A leucine near the end of a helix, with a second leucine beside it and charged residues all around, marked the site on the target, a DUF433 domain-containing protein from Phaeodactylibacter sp. The binder was an antibody Fv. Every structure and binding effect described here was predicted by computation, and none was measured.

Target sequence: MVNTLDSRIVVDENITSGKARIADTRITVKAIAIRHELLGHSAEEIASDYGLSLADIYTALAYYYTYKGEIEASIKEEEVLVQKLKKEIPSKLK

Starting design: VH: QVQLVESGGGLVKPGGSLRLSCVSSGFTFSKSAMSWVRQAPGGGLEWVANIAKNSNYAYYVDSVKGRFTSSRDNTKNSLFLQLNSLRAEDTGIYYCTRGATYLENWGQGTLVTVSS VL: DVVLTQSPLSLPVILGQPASISCRSSQSPDDDDGYRYFNWFQQRPGQSPRRLIYKISKRASGVPERFSGSGSGTDFTLEISRVEAEDVGIYYCMQANLYTVTFGQGTKVEIK

Computed backbone of the complex, before any changes:
């Protein structure tokens, strides 16, 4: 068996709601991508904070760019659902 | 030496508008998310907004959504906050901050007063 | 929505004595997808806030060793080992989540 870098990205329907994550962790590709691409955190800082290798961080970023449309759509769907719930059941969300 | 200098505060009537500016130096502005935090007179700190390093998203506290818009010009190391439909409860000192997670550096603040 | 509750809200201290401030987060750590950070800020009278502690326990540049942070889960603490006159002011805890930031209500530290 040849272990490739993408073997470090796993999808399991029962963990993190099926979101792509770093193997053996609950750290999602989405979290890594937002930190690095939007918030400007360095790969070294992200790796240090999570106890992960730089290879894991760059593998997650490569996965992000490969599947960028799907990940960004997931972010938008979560935002829409939260806003609907706040509108429809505001007393329960406070 | 990091510096953040806010401007554009003032006295305005309810329903009015202001545009706050923040000019930065001493770090690579274009690689950093930025934030706005405000402080009511005699009160505590309230986060107002974050904006991504490339302006492709911004997030706001619920009380200002639809009224405030943050923007940035990375060629001028400048961050902006457009304040529309101002209310008395928006009165306070508005701080520009570096980052979205750690708020590494803070400006001196600019005072916004919303009063009849 | 996340709420940070500081205790005490007012803290009279004696120069040279220790002081301690608590902060409790309403958010369970089980809701963490890898993005949940705790920081402490100091605001001296008439000044802007400055960062004291980030990532629970790391001192920001230029912050004296008498300041330390600790905590886990929902409970966090800022300690001053020996209070000095320049330590008067208001101290805020803060939690950063992926999209939002929440501050505690503040603890006013005064010399007795």
């Amino acid at each position: 068996m040849v272990n490739t870098l993408d073997s470090r990205i796993v999808v399991d329907e029962n963990i993190t709601s099926g979101k792509a994550r770093i193997a053996d962790t609950r750290i999602t590709v989405k979290a890594i991508a937002i930190r690095h691409e939007l918030l400007g955190h360095s790969a070294e800082e992200i790796a240090s904070d999570y106890g992960l290798s730089l290879a894991d961080i760059y593998t997650a970023l490569a996965y992000y760019y490969t599947y960028k449309g799907e990940i960004e759509a997931s972010i938008k769907e979560e935002e829409v659902l939260v806003q609907k719930l706040k509108k429809e059941i505001p007393s329960k969300l406070k | 030496q990091v510096q953040l200098v806010e401007s554009g505060g003032g006295l305005v009537k309810p329903g009015g508008s202001l545009r706050l500016s923040c000019v930065s130096s001493g770090f690579t502005f274009s690689k950093s998310a930025m934030s706005w935090v405000r402080q009511a007179p005699g009160g505590g700190l309230e986060w107002v907004a974050n904006i991504a390093k490339n302006s492709n998203y911004a997030y706001y506290v619920d009380s200002v959504k639809g009224r405030f818009t943050s923007s940035r010009d990375n060629t001028k190391n400048s961050l902006f906050l457009q304040l529309n439909s101002l209310r008395a409860e928006d009165t306070g000192i508005y701080y520009c901050t570096r980052g979205a997670t750690y708020l590494e550096n803070w400006g001196q603040g600019t005072l916004v007063t919303v009063s009849s | 929505d996340v709420v940070l509750t500081q205790s005490p809200l007012s803290l009279p201290v004696i120069l040279g004595q220790p002081a301690s401030i608590s902060c409790r987060s309403s958010q369970s750590p089980d809701d963490d997808d890898g993005y949940r950070y705790f920081n402490w800020f100091q605001q001296r009278p008439g000044q802007s806030p400055r960062r004291l502690i980030y990532k629970i326990s790391k001192r920001a540049s230029g912050v004296p060793e008498r300041f330390s942070g600790s905590g886990s889960g929902t409970d966090f603490t800022l300690e001053i080992s020996r209070v000095e006159a320049e330590d008067v002011g208001i101290y805020y805890c803060m939690q950063a989540n992926l999209y939002t930031v929440t501050f505690g209500q503040g603890t006013k530290v005064e010399i007795k």

Numbering is sequential along each chain. Antibody residues are marked heavy or light, and unmarked residues belong to the target. Each step mutated the incumbent, the best design so far. Initially, heavy A52 and heavy Y57 rested against that first leucine, L38, while heavy A33 and light Y35 met L39.

Step 1 made light D32->S/Y35->L, and the variant was predicted to bind better. In CDR-L1, the new leucine kept the tyrosine's contact with R35 and exchanged L39 for D49 and Y50, while heavy A100 picked up L39. Light position 32 had no lasting contact either way. Neither mutation was tested alone, and both were carried forward.

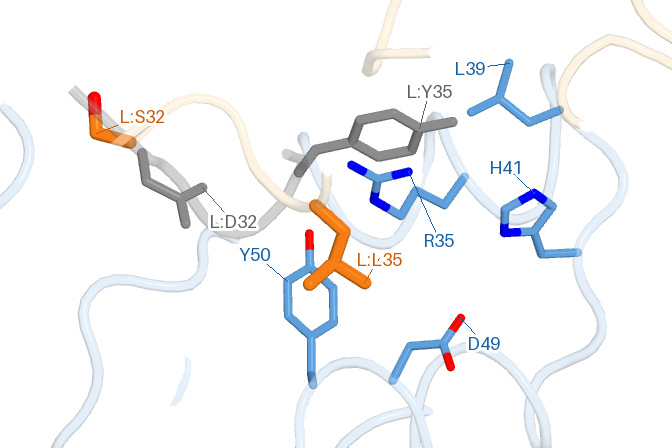
Light D32->S/Y35->L is shown with R35, L39, D49 and Y50, with old side chains gray, new ones orange and target residues blue. Here and below, any dashes link polar atoms that lie close in one sampled model; the discussion ignores those that don't recur across predictions.

Step 2, heavy A52->S/Y59->N with light L35->V/L98->Q, likely diminished binding, according to the model. Heavy N59 only grazed L38, where the tyrosine had lain against L38 and E79. Light V35 lost D49, and light Q98 lost R35. Thinner packing was the probable cost, and the incumbent stayed.

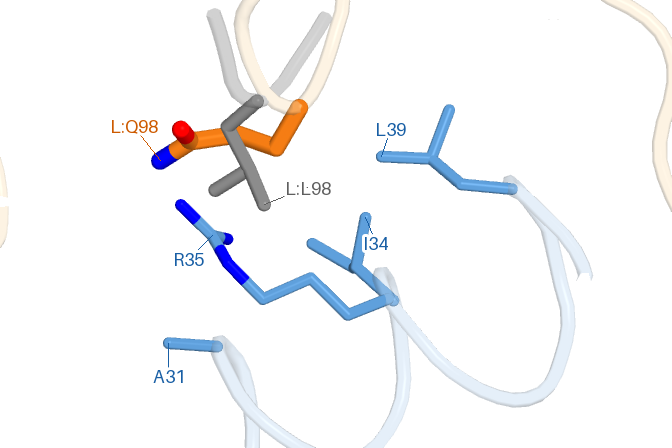
Light L98->Q is shown with A31, I34, R35 and L39.

Under step 3, heavy N56->G/Y102->F, the predicted interface became neither stronger nor weaker. Lacking a hydroxyl, heavy F102 gave up the hydrogen bond to E45 and leaned on H41, perhaps an even trade. Heavy N56 had only brushed K68 and E72. Neither mutation was kept.

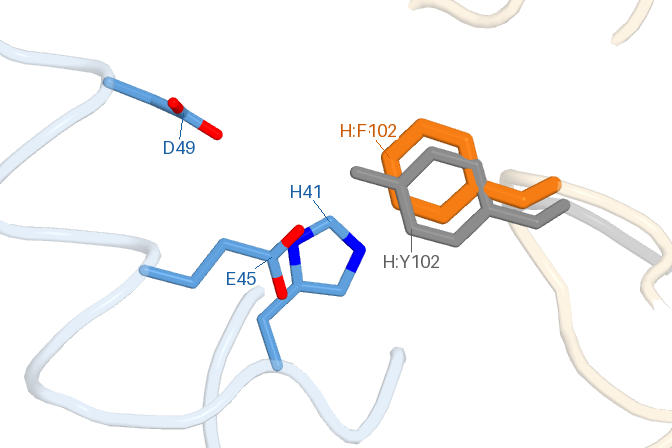
Heavy Y102->F is shown with H41, E45 and D49.

With heavy N50->L and light Y37->A in step 4, computed binding weakened. Light Y37 had touched H41 and hydrogen-bonded to D49, and alanine reached neither. Heavy L50 gained packing on L39, apparently too little compensation, and the pair was dropped.

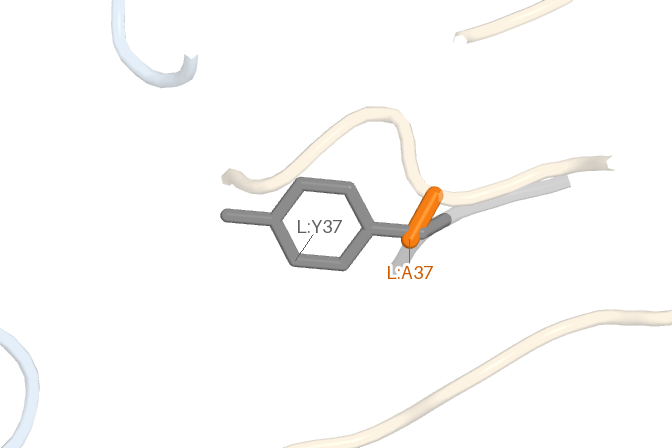
Light Y37->A is shown with the old binder laid onto the new pose.

Step 5 modeled heavy T101->Y with light Y99->I, which appeared to impair binding severely. Heavy T101 had hydrogen-bonded to H41, and light Y99 had covered I34. The rejected variant could not be placed reliably, so crowding by the larger ring near H41 was only a guess.

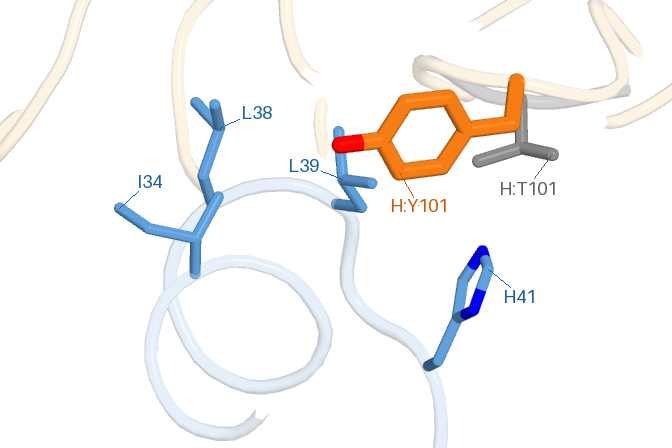
Heavy T101->Y is laid onto the earlier pose beside I34, L38, L39 and H41.

Step 6 introduced heavy Y57->W and light L98->Y, giving a variant expected to bind better. In CDR-H2, the tryptophan kept L38, E72 and I75 and added K76, though it lost I34 and the hydrogen bond to E72. In CDR-L3, the tyrosine spread across I34, L38, L39 and I75 and hydrogen-bonded to E78. Broader cover of this hydrophobic patch plausibly helped, and the variant became the incumbent.

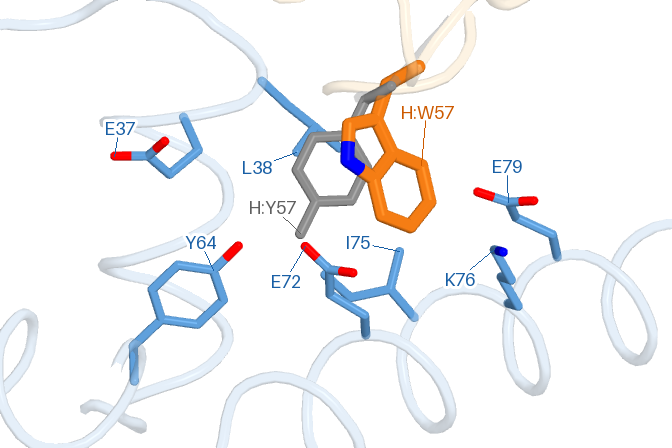
Heavy Y57->W is shown with L38, E72, I75 and K76.

Step 7, heavy K31->S/W57->F with light L35->F/Y98->I, likely enhanced binding in the model. Light F35 lay across A31, I34, R35 and L39, where leucine had lately touched only R35, while light I98 retreated to I34. Heavy F57 retained the tryptophan's partners, and heavy position 31 still just skimmed G40. Hydrogen bonds also formed from heavy N56 to E72 and from heavy Y102 to E45. Light F35 may have taken over nonpolar surface from light Y98, but its share was not isolated. All four mutations entered the incumbent.

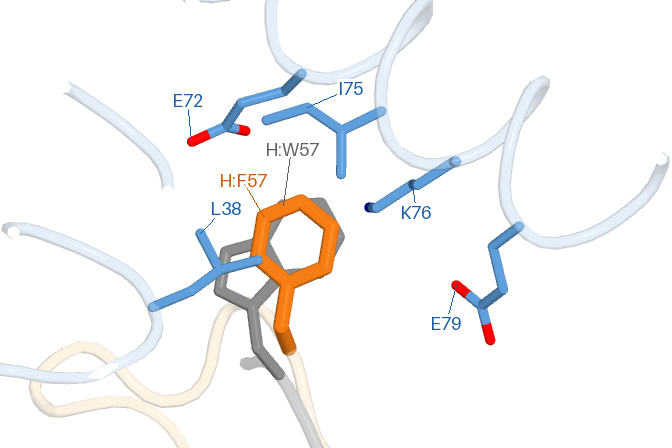
Heavy W57->F is shown with L38, E72, I75 and K76.

Under step 8, heavy F57->D/Y59->K, the modeled interface became far weaker. The aspartate hardly reached L38 and abandoned E72, I75 and K76, while the lysine turned packing on E79 into a salt bridge. That ion pair seemingly could not repay swapping a ring for a negative charge near E72. The incumbent stood.

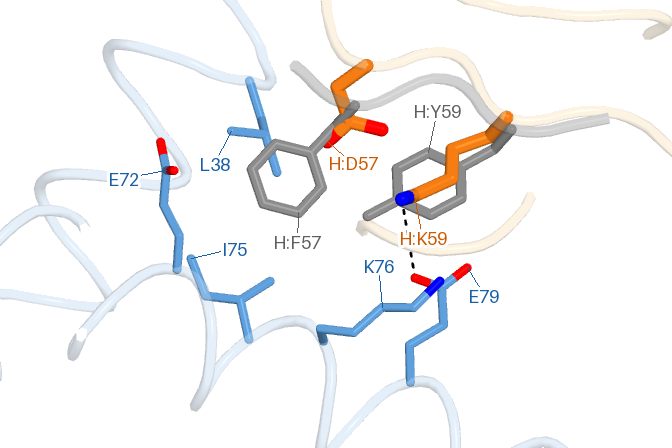
Heavy F57->D/Y59->K is shown with L38, E72, I75, K76 and E79.

With step 9, heavy F57->W and light D33->Y/F35->W/Y99->K, predicted binding fell sharply. Light W35 hydrogen-bonded to Y50 but let go of A31, I34 and L39. Light Y33 removed a like-charge pairing with E78, light K99 stayed against E79, and heavy W57 traded K76 for E37. Since heavy W57 had served in an earlier incumbent, suspicion fell more on the light chain. Nothing was kept.

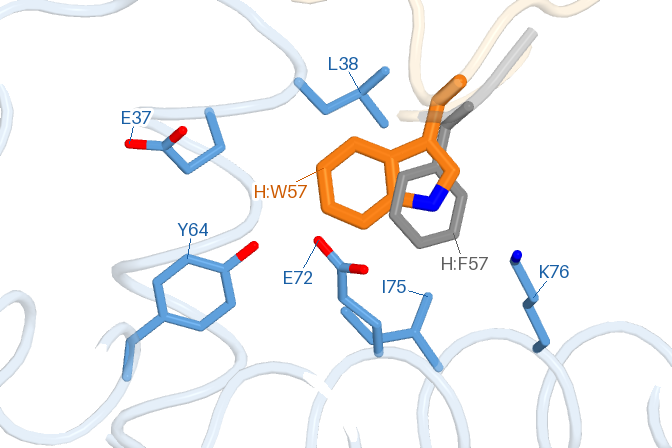
Heavy F57->W is shown with E37, L38, E72, I75 and K76.

Step 10 modeled light F35->E/Y37->H, which appeared to impair binding. The glutamate formed a salt bridge with R35, but sat near the like charge of D49 and surrendered the ring's hydrophobic contacts. The histidine lost L39 and scarcely met H41. Both lost packing and repulsion may have hurt, and the pair was discarded.

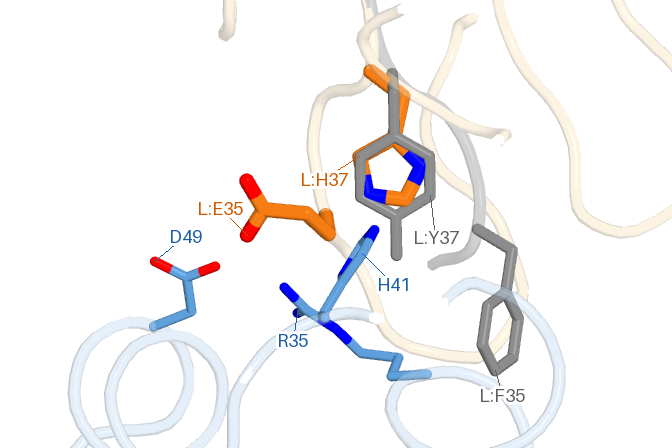
Light F35->E/Y37->H is shown with R35, H41 and D49, the old binder laid onto the new pose.

Step 11 made heavy K53->Y/N54->Y, and the variant was predicted to bind far worse. Heavy K53 had formed a salt bridge with E37, which neutral tyrosine cannot do, and heavy N54 had lightly touched the same residue. No dependable pose emerged to confirm a cause, and the incumbent remained.

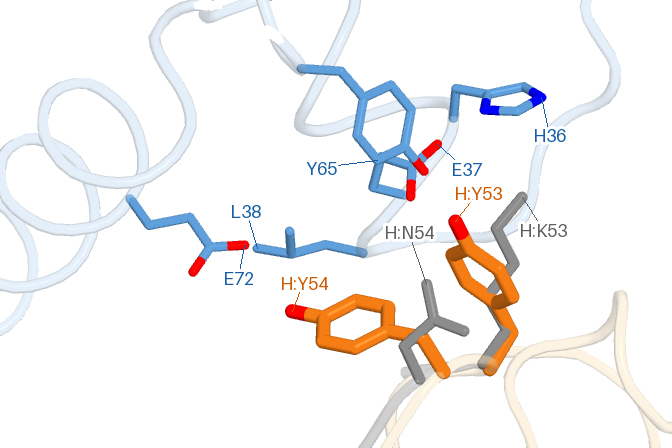
Heavy K53->Y/N54->Y is laid onto the earlier pose beside H36, E37, L38 and E72.

By the model's account, step 12, heavy Y59->N with light Y99->E, likely diminished binding greatly. Both tyrosines had rested on E79, and neither replacement held a steady contact. The pose shifted, and heavy F57 lost E72 and K76. A new acid near E78 and E79 probably suited that helix poorly. Both mutations were dropped.

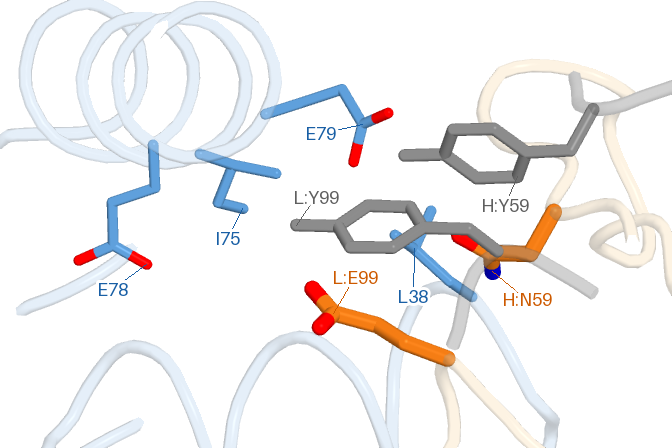
Heavy Y59->N and light Y99->E are shown with L38, I75, E78 and E79.

Under step 13, heavy K53->R/F57->N/T101->Q with light N97->M, the computed interface became much weaker. The heavy mutations replaced the partners of E37, the L38 patch and H41 at once, whereas light N97 had only grazed L39. Without a trustworthy pose, blame could not be divided, and the variant was set aside.

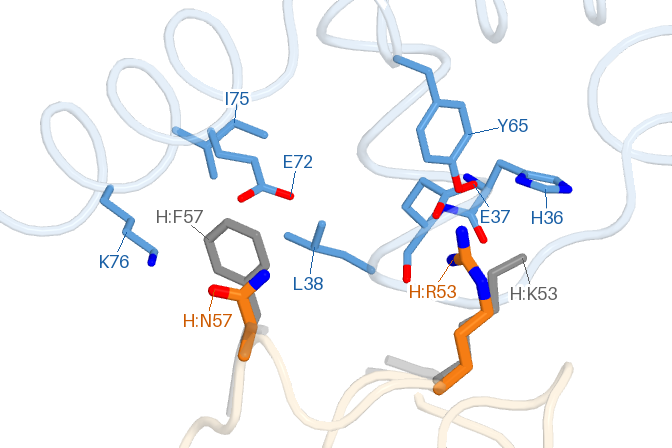
Heavy K53->R/F57->N is laid onto the earlier pose beside E37, L38, E72 and I75.

With heavy T101->L/Y102->F in step 14, predicted binding weakened greatly. CDR-H3 lost its hydrogen bonds to H41 and E45, the leucine settled on L39, and the pose moved. Heavy Y102->F had been tolerated in step 3, which pointed toward the threonine's loss, although the background differed. The incumbent held.

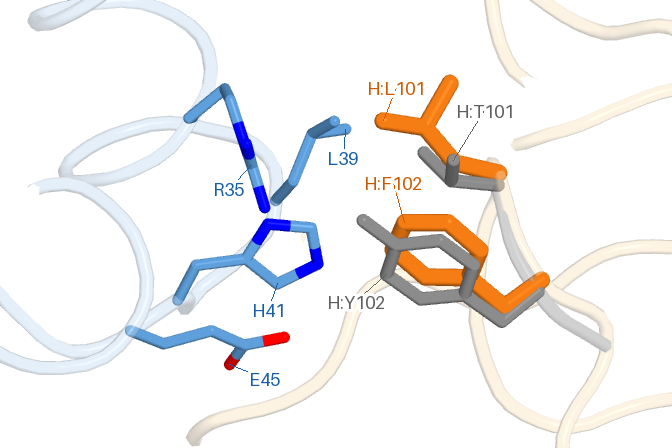
Heavy T101->L/Y102->F is shown with R35, L39, H41 and E45, the old binder laid onto the new pose.

Step 15 modeled light Y37->R/Y99->F, which appeared to impair binding badly. Light Y37 had covered L39 and H41, whereas the arginine brought a positive charge near R35. Light F99 kept E79 and added E78, so the arginine seemed the likelier culprit. Neither was retained.

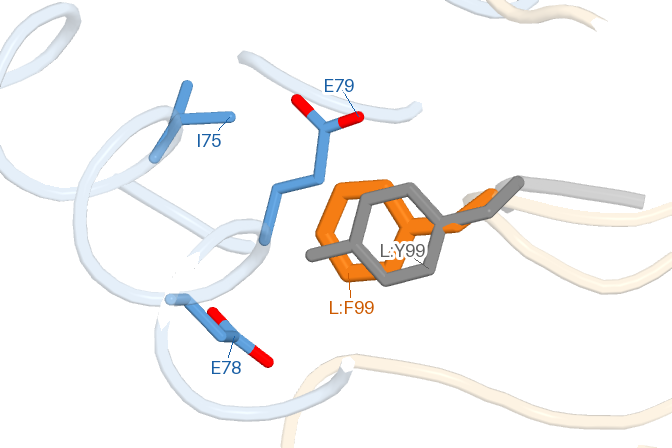
Light Y99->F is shown with I75, E78 and E79.

Step 16 made heavy A33->Q/Y102->R, a variant expected to bind far worse. In CDR-H1, the alanine had sat at the edge of L38, L39 and G40, while heavy Y102 had engaged H41 and E45. Glutamine may have lacked room, but the rejected variant gave no reliable pose to check.

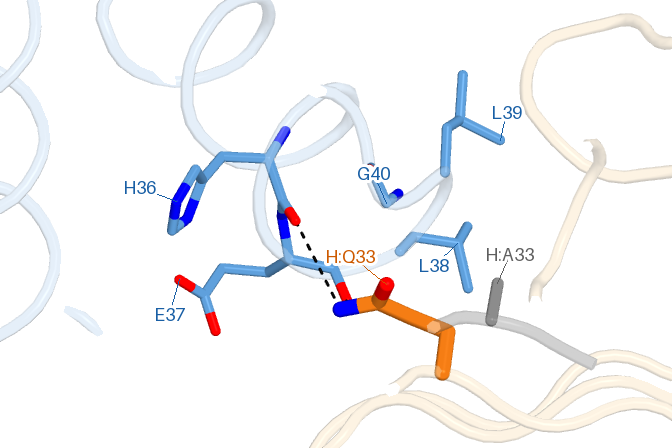
Heavy A33->Q is shown with L38, L39 and G40.

Step 17, heavy A33->I with light F35->T, likely diminished binding steeply, the model indicated. The isoleucine pressed against L38, L39 and G40, while heavy A52 lost L38 and light Y37 lost L39, as though the added bulk propped the interface open. The threonine kept only a faint touch on R35. Either could have been responsible, and both were discarded.

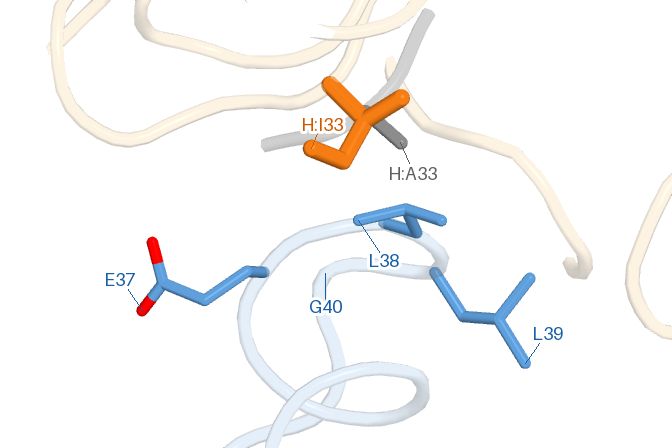
Heavy A33->I is shown with E37, L38, L39 and G40.

Under step 18, heavy N56->L/F57->Y/Y59->Q with light Y99->F, the predicted interface became far weaker. Heavy L56 lost the hydrogen bond to E72, heavy Y57 lost I75 and K76, and heavy Q59 left E79, although light F99 stayed there. CDR-H2 seemed to have loosened its hold on that helix, and the incumbent was unchanged.

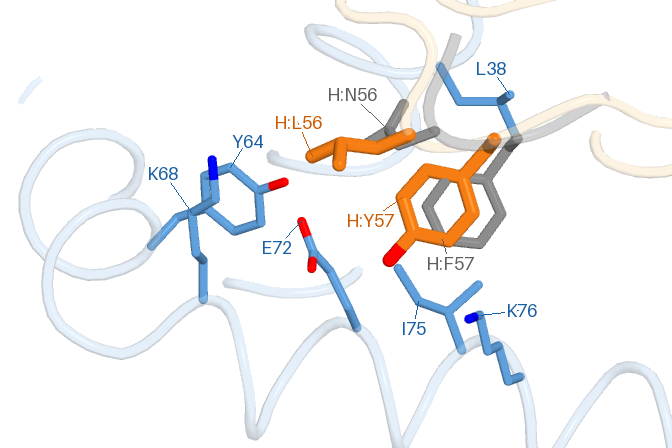
Heavy N56->L/F57->Y is shown with L38, K68, E72, I75 and K76.

The best design was the incumbent from step 7, predicted to bind far better than the start, with a confidently modeled interface. It carried heavy K31->S/Y57->F and light D32->S/Y35->F/L98->I.

Final design: VH: QVQLVESGGGLVKPGGSLRLSCVSSGFTFSSSAMSWVRQAPGGGLEWVANIAKNSNFAYYVDSVKGRFTSSRDNTKNSLFLQLNSLRAEDTGIYYCTRGATYLENWGQGTLVTVSS VL: DVVLTQSPLSLPVILGQPASISCRSSQSPDDSDGFRYFNWFQQRPGQSPRRLIYKISKRASGVPERFSGSGSGTDFTLEISRVEAEDVGIYYCMQANIYTVTFGQGTKVEIK

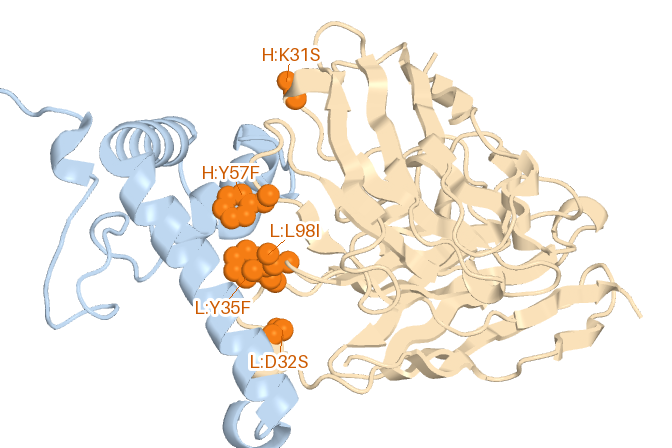
The final complex is shown with the target pale blue, the binder pale orange and side chains that differ from the start as orange spheres.

For this target, the predictions favored aromatic cover of the hydrophobic center, although mutations always came in groups, so each preference was an inference. Phenylalanine suited heavy 57, against L38 and I75, and light 35, across A31, I34, R35 and L39. Light I98 added nonpolar contact with I34, and tyrosines served at light 37, over L39 and H41, and at heavy 59 and light 99, beside E79.

Around that center, the predictions favored matched polar partners: heavy K53 for E37, heavy N56 for E72, heavy T101 for H41, heavy Y102 for E45, and light K55 for E45 and D49. They disfavored variants that enlarged heavy A33 or heavy T101, or that replaced the contacting rings with charged or small polar side chains, even when a new salt bridge resulted.